# A nanobody at a helix and strand of an archaeal Lrp/AsnC regulator

The surface covered by this nanobody consisted of a helix, a short loop and the β-strand that followed it, on an archaeal transcriptional regulator of the Lrp/AsnC family. It presented aromatic, aliphatic and charged side chains alongside exposed backbone. All structures and outcomes described here were predicted by computation, and none was tested by experiment.

Target sequence: MYEAYLQRREAGSTAIGFVLIGTHPTKEKEVYHALLAIKEVVELYPLFGEYDLIAKVEASDYDTIGEIVVSKIRAIEGVRATKTLARMAF

Starting nanobody sequence: EVQLLESGGGEVQPGGSLRLSCAASGFTFSDYTMSWYRQAPGKQREWVSTIDTEGDTWYAESVKGRFTISRDNAKNTLYLQMSSLRAEDTAVYYCAKNVSYYGIVRRSEISWGQGTLVTVKP

Predicted starting complex, target first:
Amino acid sequence: MYEAYLQRREAGSTAIGFVLIGTHPTKEKEVYHALLAIKEVVELYPLFGEYDLIAKVEASDYDTIGEIVVSKIRAIEGVRATKTLARMAF
Amino acid sequence: EVQLLESGGGEVQPGGSLRLSCAASGFTFSDYTMSWYRQAPGKQREWVSTIDTEGDTWYAESVKGRFTISRDNAKNTLYLQMSSLRAEDTAVYYCAKNVSYYGIVRRSEISWGQGTLVTVKP
């Protein structure tokens, strides 16, 4: 209901996903820089721990986020694993 | 007061070469990862190349083997040597300072120069 007040139909919805990215040993910097070529990756952070990177991905919908992960992120040489976390609205 | 001033753009024939420069001021240049981006007419800005504080380099696949990024920390200057230029390399080229030298990127917080135009004639 309150969303109808704010939604003006000027642009489509924006979907946000956070993608944890594991890289093969010594490939973190290569994967990091390849992610910069993906325009939908709007923030990118190196991590310490099980995963090496987290990317904030913005797209028109969650299907598009899934396509980006599968066809662009996972296609990068050196990506070992990904896990996509969808944004929750409270 | 970060200032980034690109120069060296111009017209060139296919297969030609150009060297771009970026004069930097307002920050400790040697402490920061630096990048080149480009924006072709009607397209989003795209990453081209990065050089870190240790001199390691990375390239977009479309330019690998043809472009060479380098830096001169004594002169606070970033360079892009472009060779084997193609029509698809036509774009405004931007010098970019990352948010920090720890590898964090937020595209909305990158510092940009005003750009230098490279035109590769068909």

Residues are numbered sequentially along each chain, with no antibody scheme. In the starting design, binder Trp47 in the framework and Thr50 and Trp58 in CDR2 gathered around His33 of the target helix. CDR3 ran beside the target strand, where binder Val105 and Arg107 made backbone hydrogen bonds with target Leu44 and Val42, respectively. This design served as the first running best.

## CDR3 along the strand

In terms of binding the target, Trp58→Asp with Arg106→Asn presumably left the binder on par with the running best. Trp58 had rested against target Lys29 and His33, and Arg106 against target Glu43. The shorter Asp58 only grazed Lys29, Asn106 only brushed Val42 and Glu43, and binder Gly103 lost its backbone hydrogen bond to target Tyr32. The contacts did not explain why these losses cost so little. Neither mutation was kept.

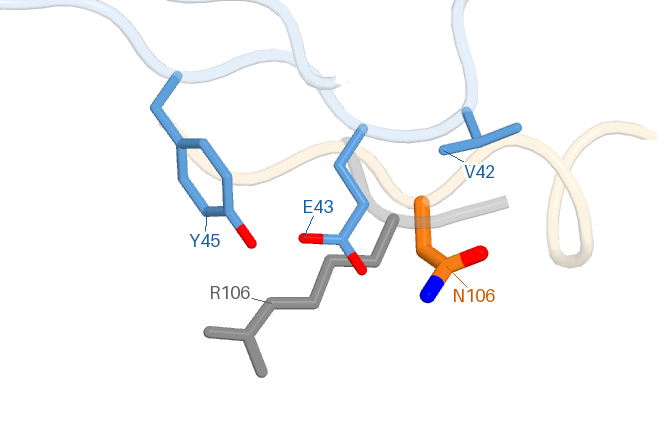
Arg106→Asn is shown with the old side chain in gray, the new one in orange, and target Val42, Glu43 and Tyr45 in blue. In every panel, a dashed line is a polar contact in that particular model; the discussion ignores those that don't recur across predictions.

For Gly103→Ile with Arg106→Asn, the computed verdict was detrimental. The contacts of these positions with target Tyr32 and Glu43 could no longer be traced, because the mutant had no reliable placement on the target. Since Asn106 had been tolerated in another pairing, suspicion fell on isoleucine, whose β-branched side chain restricts the backbone far more than glycine does.

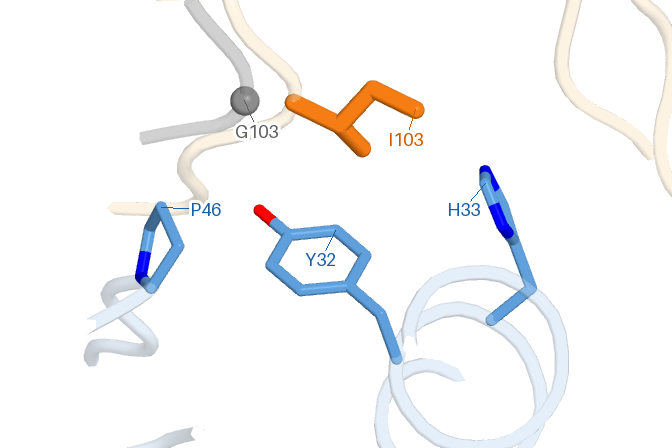
Gly103→Ile is shown near target Tyr32, His33 and Pro46.

Bearing Tyr102→Val and Arg106→Ser, the binder was predicted to bind less strongly. Tyr102 had made only glancing contact with target Pro46, while Arg106 had lain along Glu43. Both replacements were smaller and may have left the strand less well covered, but the modelled complex was too uncertain to confirm this.

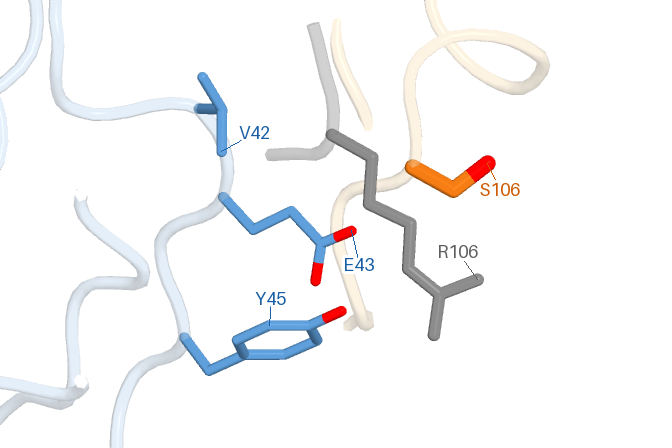
Arg106→Ser is shown by target Val42, Glu43 and Tyr45, with the mutant laid onto the earlier design's pose.

## The loop between helix and strand

Asn98→Trp with Arg107→Tyr presumably made the binder inferior to the running best. Asn98 had had no steady partner, but Arg107 had hydrogen-bonded to the backbone of target Leu36 and Val41, on either side of the loop. No dependable binding mode emerged. A rigid phenol plausibly could not reproduce those bonds, although the bulk of Trp98 may also have interfered.

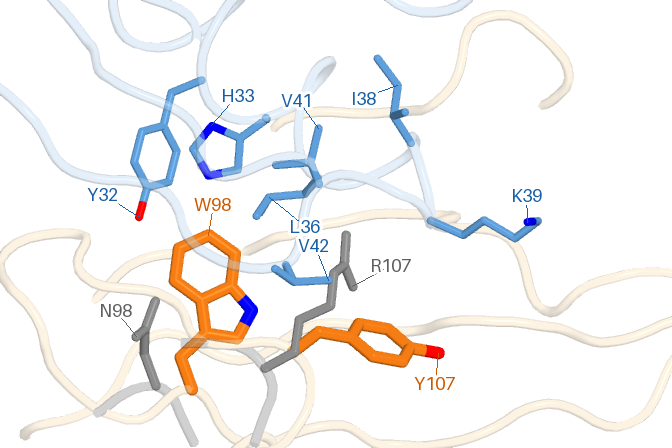
Arg107→Tyr and Asn98→Trp are shown with target residues including Tyr32, Leu36, Val41 and Val42.

The prediction for Ile104→Leu with Arg107→Phe was also unfavorable. Ile104 had leaned on target Tyr45, and leucine offered the same volume in another shape. Phenylalanine had no side-chain donor for the target backbone at Leu36 and Val41. That seemed the greater chemical loss, though the new contacts remained unresolved.

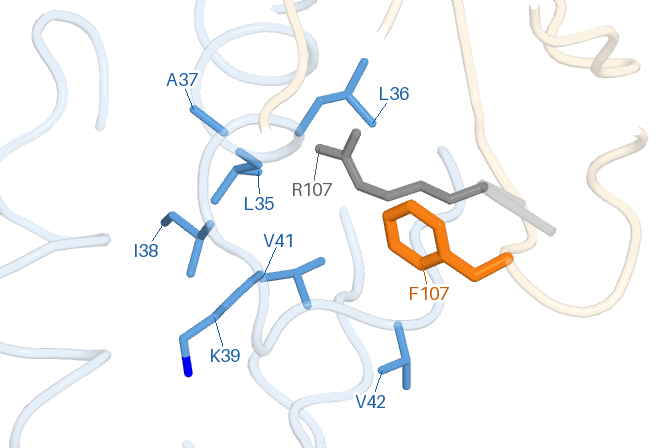
Arg107→Phe is shown beside target Leu36, Ile38, Lys39, Val41 and Val42.

## Around target Tyr32, Glu43 and Tyr45

With Ile104→Leu and Arg106→Leu, the binder was expected to hold the target less tightly. The original pair had covered target Tyr45 and Glu43, whereas the mutant could not be positioned with confidence. Leu106 removed a positive charge from beside an acidic residue, and Leu104 may have fitted the tyrosine ring less well.

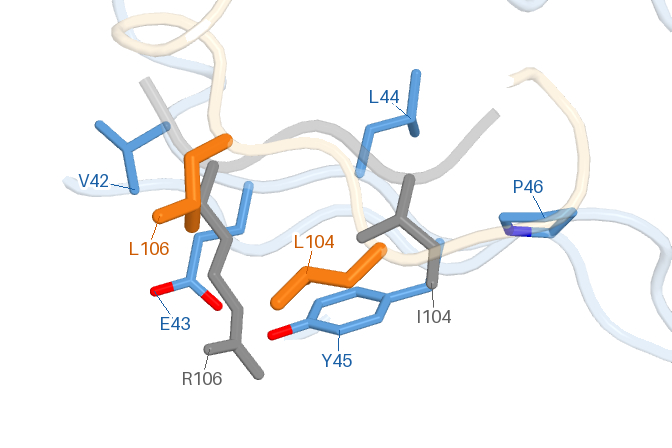
Arg106→Leu and Ile104→Leu are shown along the target strand from Val42 to Pro46.

As a partner for the target, the mutant with Gly103→Ile and Arg106→Ile was presumably poorer than the running best. No well-defined contacts replaced those with target Tyr32 and Glu43. The mutations created four consecutive β-branched residues, which may have hindered CDR3 from adopting its bound shape.

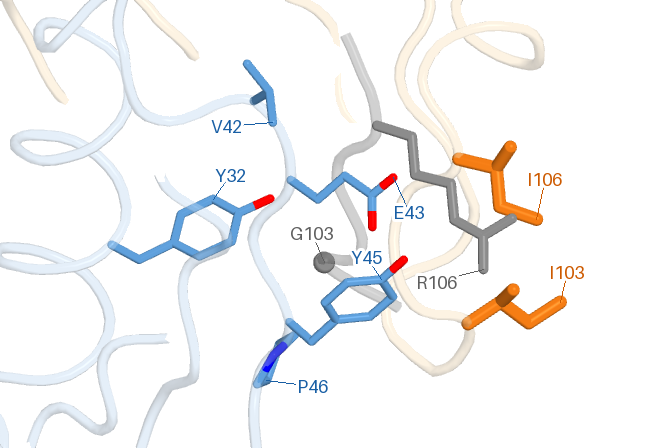
Gly103→Ile and Arg106→Ile are shown near target Tyr32, Glu43 and Tyr45, with the mutant superposed on the earlier design's pose.

Ile104→Tyr with Arg106→Phe was computed to be harmful. Aromatic rings replaced the side chains that had met target Tyr45 and Glu43, and the binder's position became uncertain. Alternate residues of an extended chain point the same way, so the two rings may have crowded each other.

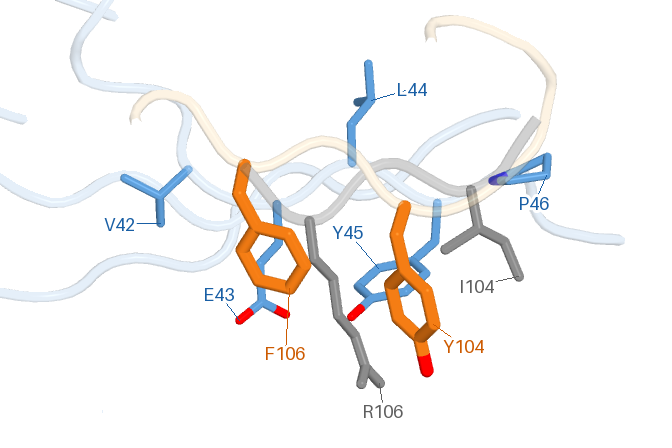
Arg106→Phe and Ile104→Tyr are shown with target residues Val42 through Pro46.

Carrying Thr50→Leu and Ile104→Met, the binder had weaker predicted binding. Thr50 had sat against target His33 and Ile104 against Tyr45, but neither replacement could be located reliably. Every mutant that replaced Ile104 had fared worse, which suggested that its compact shape suited Tyr45, although a second mutation was always present.

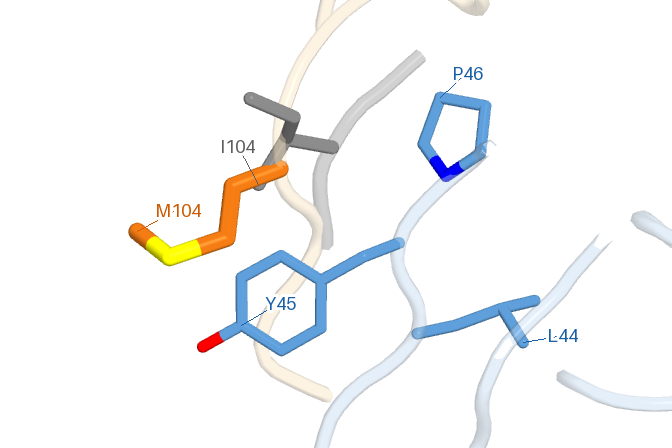
Ile104→Met is shown beside target Leu44, Tyr45 and Pro46.

## The start of the strand

Arg106→Phe with Arg107→Trp presumably yielded a binder inferior to the running best. The arginines had contacted target Glu43 and Val42 and reached the backbone of Leu36 and Val41. The mutant exchanged two flexible, charged side chains for bulky rings, probably a poor match for these polar groups, and no clear bound arrangement was found.

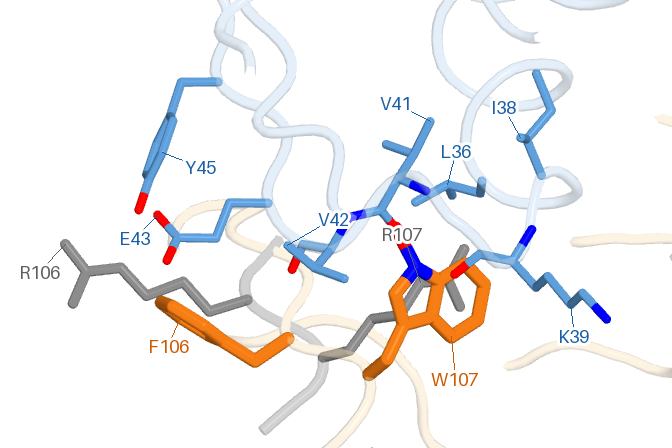
Arg107→Trp and Arg106→Phe are shown with target residues including Leu36, Val41, Val42 and Glu43.

For Asp52→Ile with Arg107→His, the modelled effect was detrimental. Asp52 in CDR2 had made no consistent contact, and the mutant's own contacts were indeterminate. Histidine can donate a hydrogen bond, but it may have been too short or too rigid to reach the target backbone as Arg107 had. An effect of Ile52 could not be excluded.

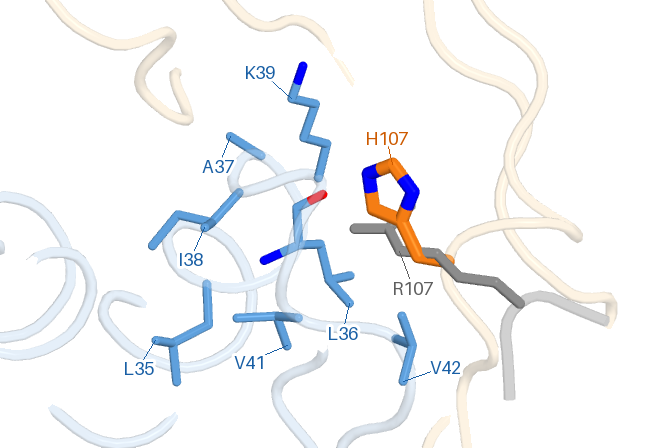
Arg107→His is shown near target Leu36, Ile38, Lys39, Val41 and Val42.

Bearing Gly103→Thr and Arg106→Thr, the binder was predicted to bind with about the same strength. Yet its placement was unreliable, and nothing could be said about what replaced the contacts with target Tyr32 and Glu43. The structure therefore offered no explanation for the tie, and the mutations were not retained.

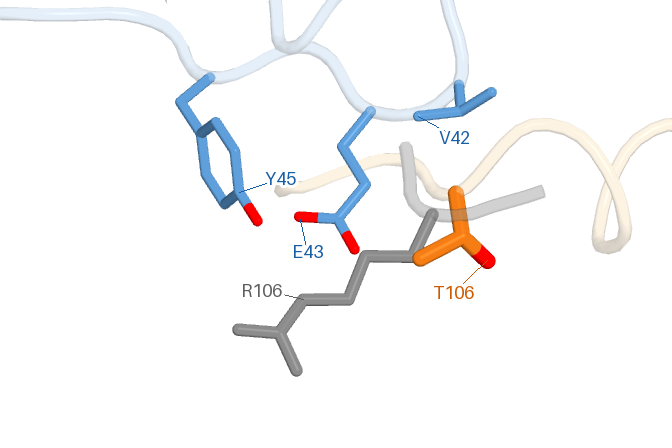
Arg106→Thr is shown with target Val42, Glu43 and Tyr45.

## The face of the helix

Thr50→Tyr with Arg106→Tyr presumably left the binder level with the running best. The tyrosines took over the existing contacts with target His33 and Glu43, so position 106 apparently needed no charge in this setting. Binder Tyr37 also met target Leu36, and Arg107 gained a hydrogen bond to the backbone of target Lys39. These additions brought no clear advantage, and the starting design remained the running best.

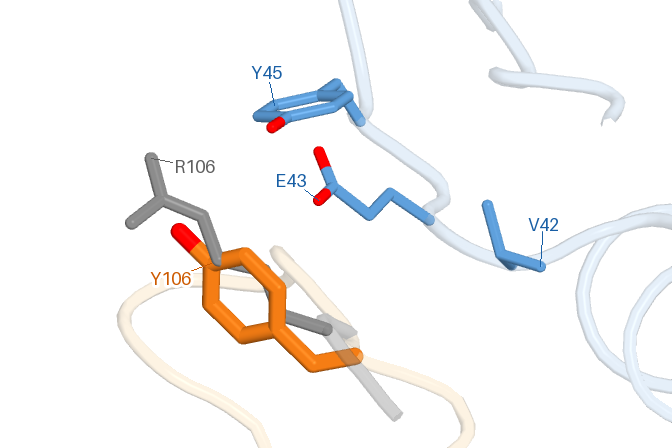
Arg106→Tyr is shown beside target Val42, Glu43 and Tyr45.

For Asn98→Leu with Gly103→Gln, the computed verdict was beneficial. Where asparagine had lacked a partner, Leu98 settled against target Leu36, pairing two aliphatic side chains. Gln103 gave up the backbone hydrogen bond to target Tyr32 and only skimmed Tyr32, Leu44 and Pro46. Elsewhere, binder Tyr37 reached Leu36, Thr50 hydrogen-bonded to target His33, and Arg107 bonded to the backbone of target Lys39. Better burial of Leu36 was a plausible cause, though neither mutation was tested alone. Both entered the new running best.

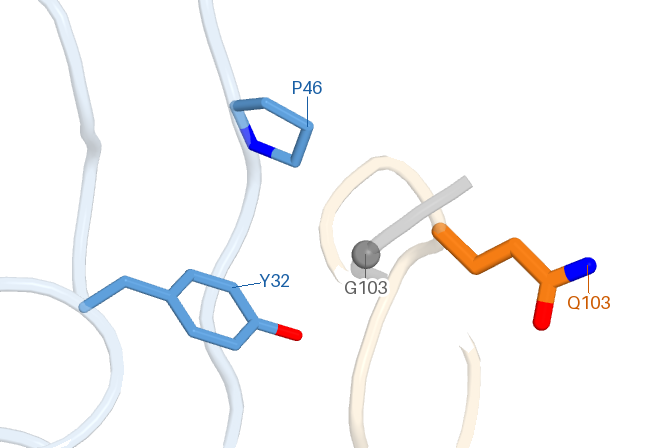
Gly103→Gln is shown near target Tyr32 and Pro46.

## The target backbone from Leu36 to Val41

With Ser100→Ile and Arg107→Leu, the binder was expected to bind less strongly than this running best. Ser100 had only brushed target Tyr32, whereas Arg107 had by then hydrogen-bonded to the backbone of target Leu36, Ile38, Lys39 and Val41. A leucine side chain could supply none of those bonds. The mutant had no trustworthy pose and was set aside.

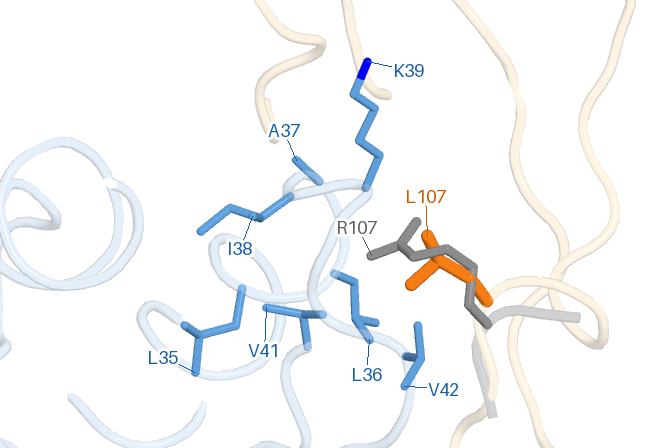
Arg107→Leu is shown among target Leu36, Ile38, Lys39, Val41 and Val42.

In terms of binding the target, Ser100→Ile with Arg107→Gln presumably made the binder far superior to the running best. Gln107 preserved the hydrogen bonds to the backbone of target Leu36, Ile38 and Val41, though not Lys39. It still lay against Lys39 and Val42 and kept the backbone pairing with Val42. Ile100, like serine, scarcely reached target Tyr32.

Nearby, binder Gln103 gained a backbone hydrogen bond to target Tyr32 and closer contact with Pro46, while binder Val105 settled onto target Leu44. Binder Thr50 lost its hydrogen bond to target His33, and binder Tyr102 its contact with target Lys29. This mutant differed from the preceding one only at position 107, so glutamine was clearly preferred to leucine. Its amide may have satisfied the loop while letting CDR3 sit closer than arginine had, but Ile100 may have shared in the gain over the running best. Both mutations were carried forward.

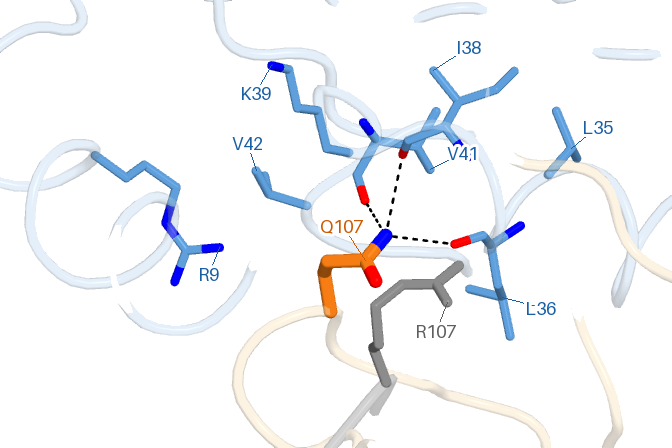
Arg107→Gln is shown with target residues including Arg9, Leu36, Ile38, Lys39 and Val41.

Bearing Ile100→Leu and Gln107→Met, the binder was predicted to bind far less strongly. Ile100 had made only marginal contact with target Tyr32, so the loss of the amide that bonded to target Leu36, Ile38 and Val41 seemed the likelier cause. Methionine has roughly the reach of glutamine but no side-chain donor. The complex became ill-defined, and the running best stood.

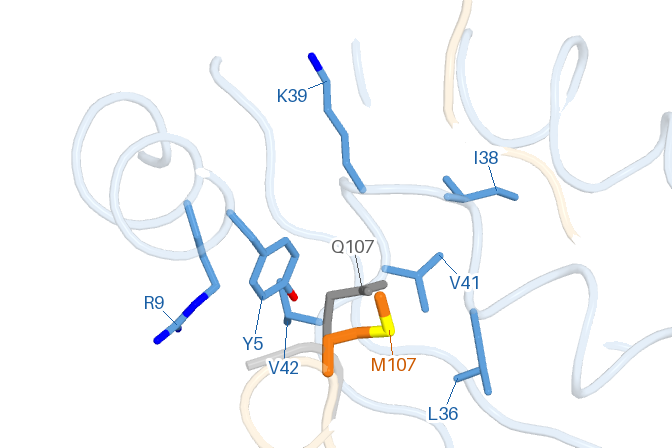
Gln107→Met is shown with target residues including Tyr5, Arg9, Leu36, Ile38 and Val41.

## Beside target Glu30 and Tyr32

Tyr59→Met with Gln103→Gly was computed to be beneficial. Met59 in CDR2 only grazed target Glu30, as tyrosine had. Gly103, the starting residue, kept the backbone hydrogen bond to target Tyr32 but gave up glutamine's contact with Pro46. The contacts did not account for the improvement. Glycine may have eased the local backbone conformation, but its effect could not be separated from that of Met59. This mutant became the running best.

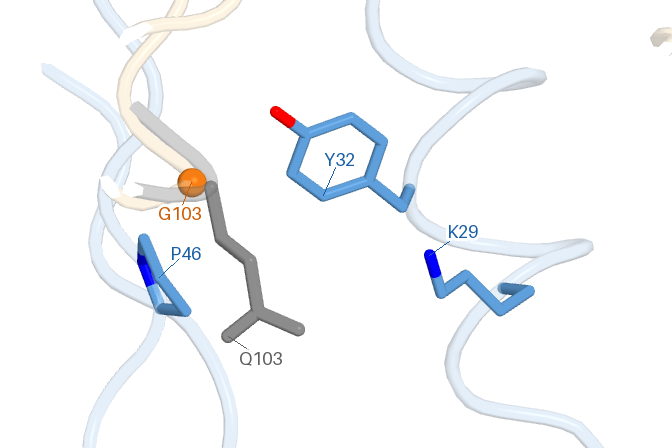
Gln103→Gly is shown near target Lys29, Tyr32 and Pro46.

## The interface as a whole

The best design overall carried Tyr59→Met, Asn98→Leu, Ser100→Ile and Arg107→Gln. It was predicted to be far better than the starting design, and its interface was modelled with confidence.

Final nanobody sequence: EVQLLESGGGEVQPGGSLRLSCAASGFTFSDYTMSWYRQAPGKQREWVSTIDTEGDTWMAESVKGRFTISRDNAKNTLYLQMSSLRAEDTAVYYCAKLVIYYGIVRQSEISWGQGTLVTVKP

Binder Tyr37, Leu98, Val105 and Ile110 surrounded target Leu36, and binder Arg106 formed a salt bridge with target Glu43. In the framework, Tyr37 hydrogen-bonded to the backbone of target His33, Trp47 covered target Glu30, His33 and Ala34, and Gln44 hydrogen-bonded to target Lys72. Binder Glu61 formed a salt bridge with target Lys27, although it also lay near target Glu77, and binder Lys64 was close to that same lysine.

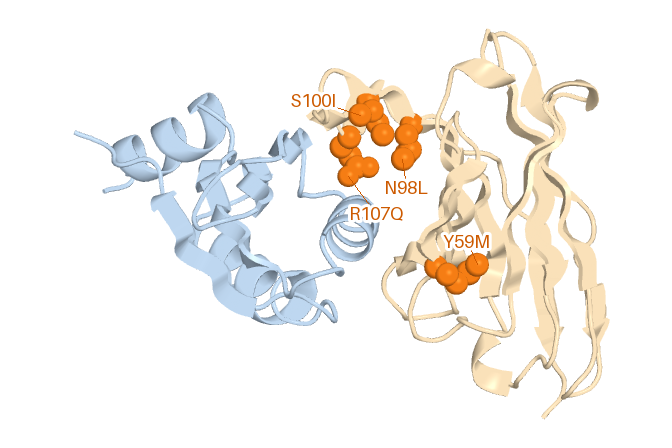
The whole final complex is shown with the target in pale blue, the binder in pale orange, and the side chains that differ from the start as orange spheres.

For this target, the predictions favored a CDR3 that paired with the strand through the backbone of binder positions 105 and 107, together with nonpolar cover for target Leu36, such as binder Leu98 and Val105 provided. The clearest preference was at binder position 107, for a flexible side chain ending in hydrogen-bond donors. Glutamine featured in the best designs and arginine was workable, whereas every mutant with a ring, leucine or methionine there fared worse.

The other preferences were less certain because the mutations came in pairs. The predictions favored keeping binder Ile104 against target Tyr45 and a glycine at position 103 beside target Tyr32, where isoleucine was best avoided. Arginine at binder position 106 complemented target Glu43, although asparagine, threonine and tyrosine were each tolerated in one pairing. Overall, they favored hydrophobic side chains where the target offered hydrophobic partners, and hydrogen-bond donors where it exposed its backbone.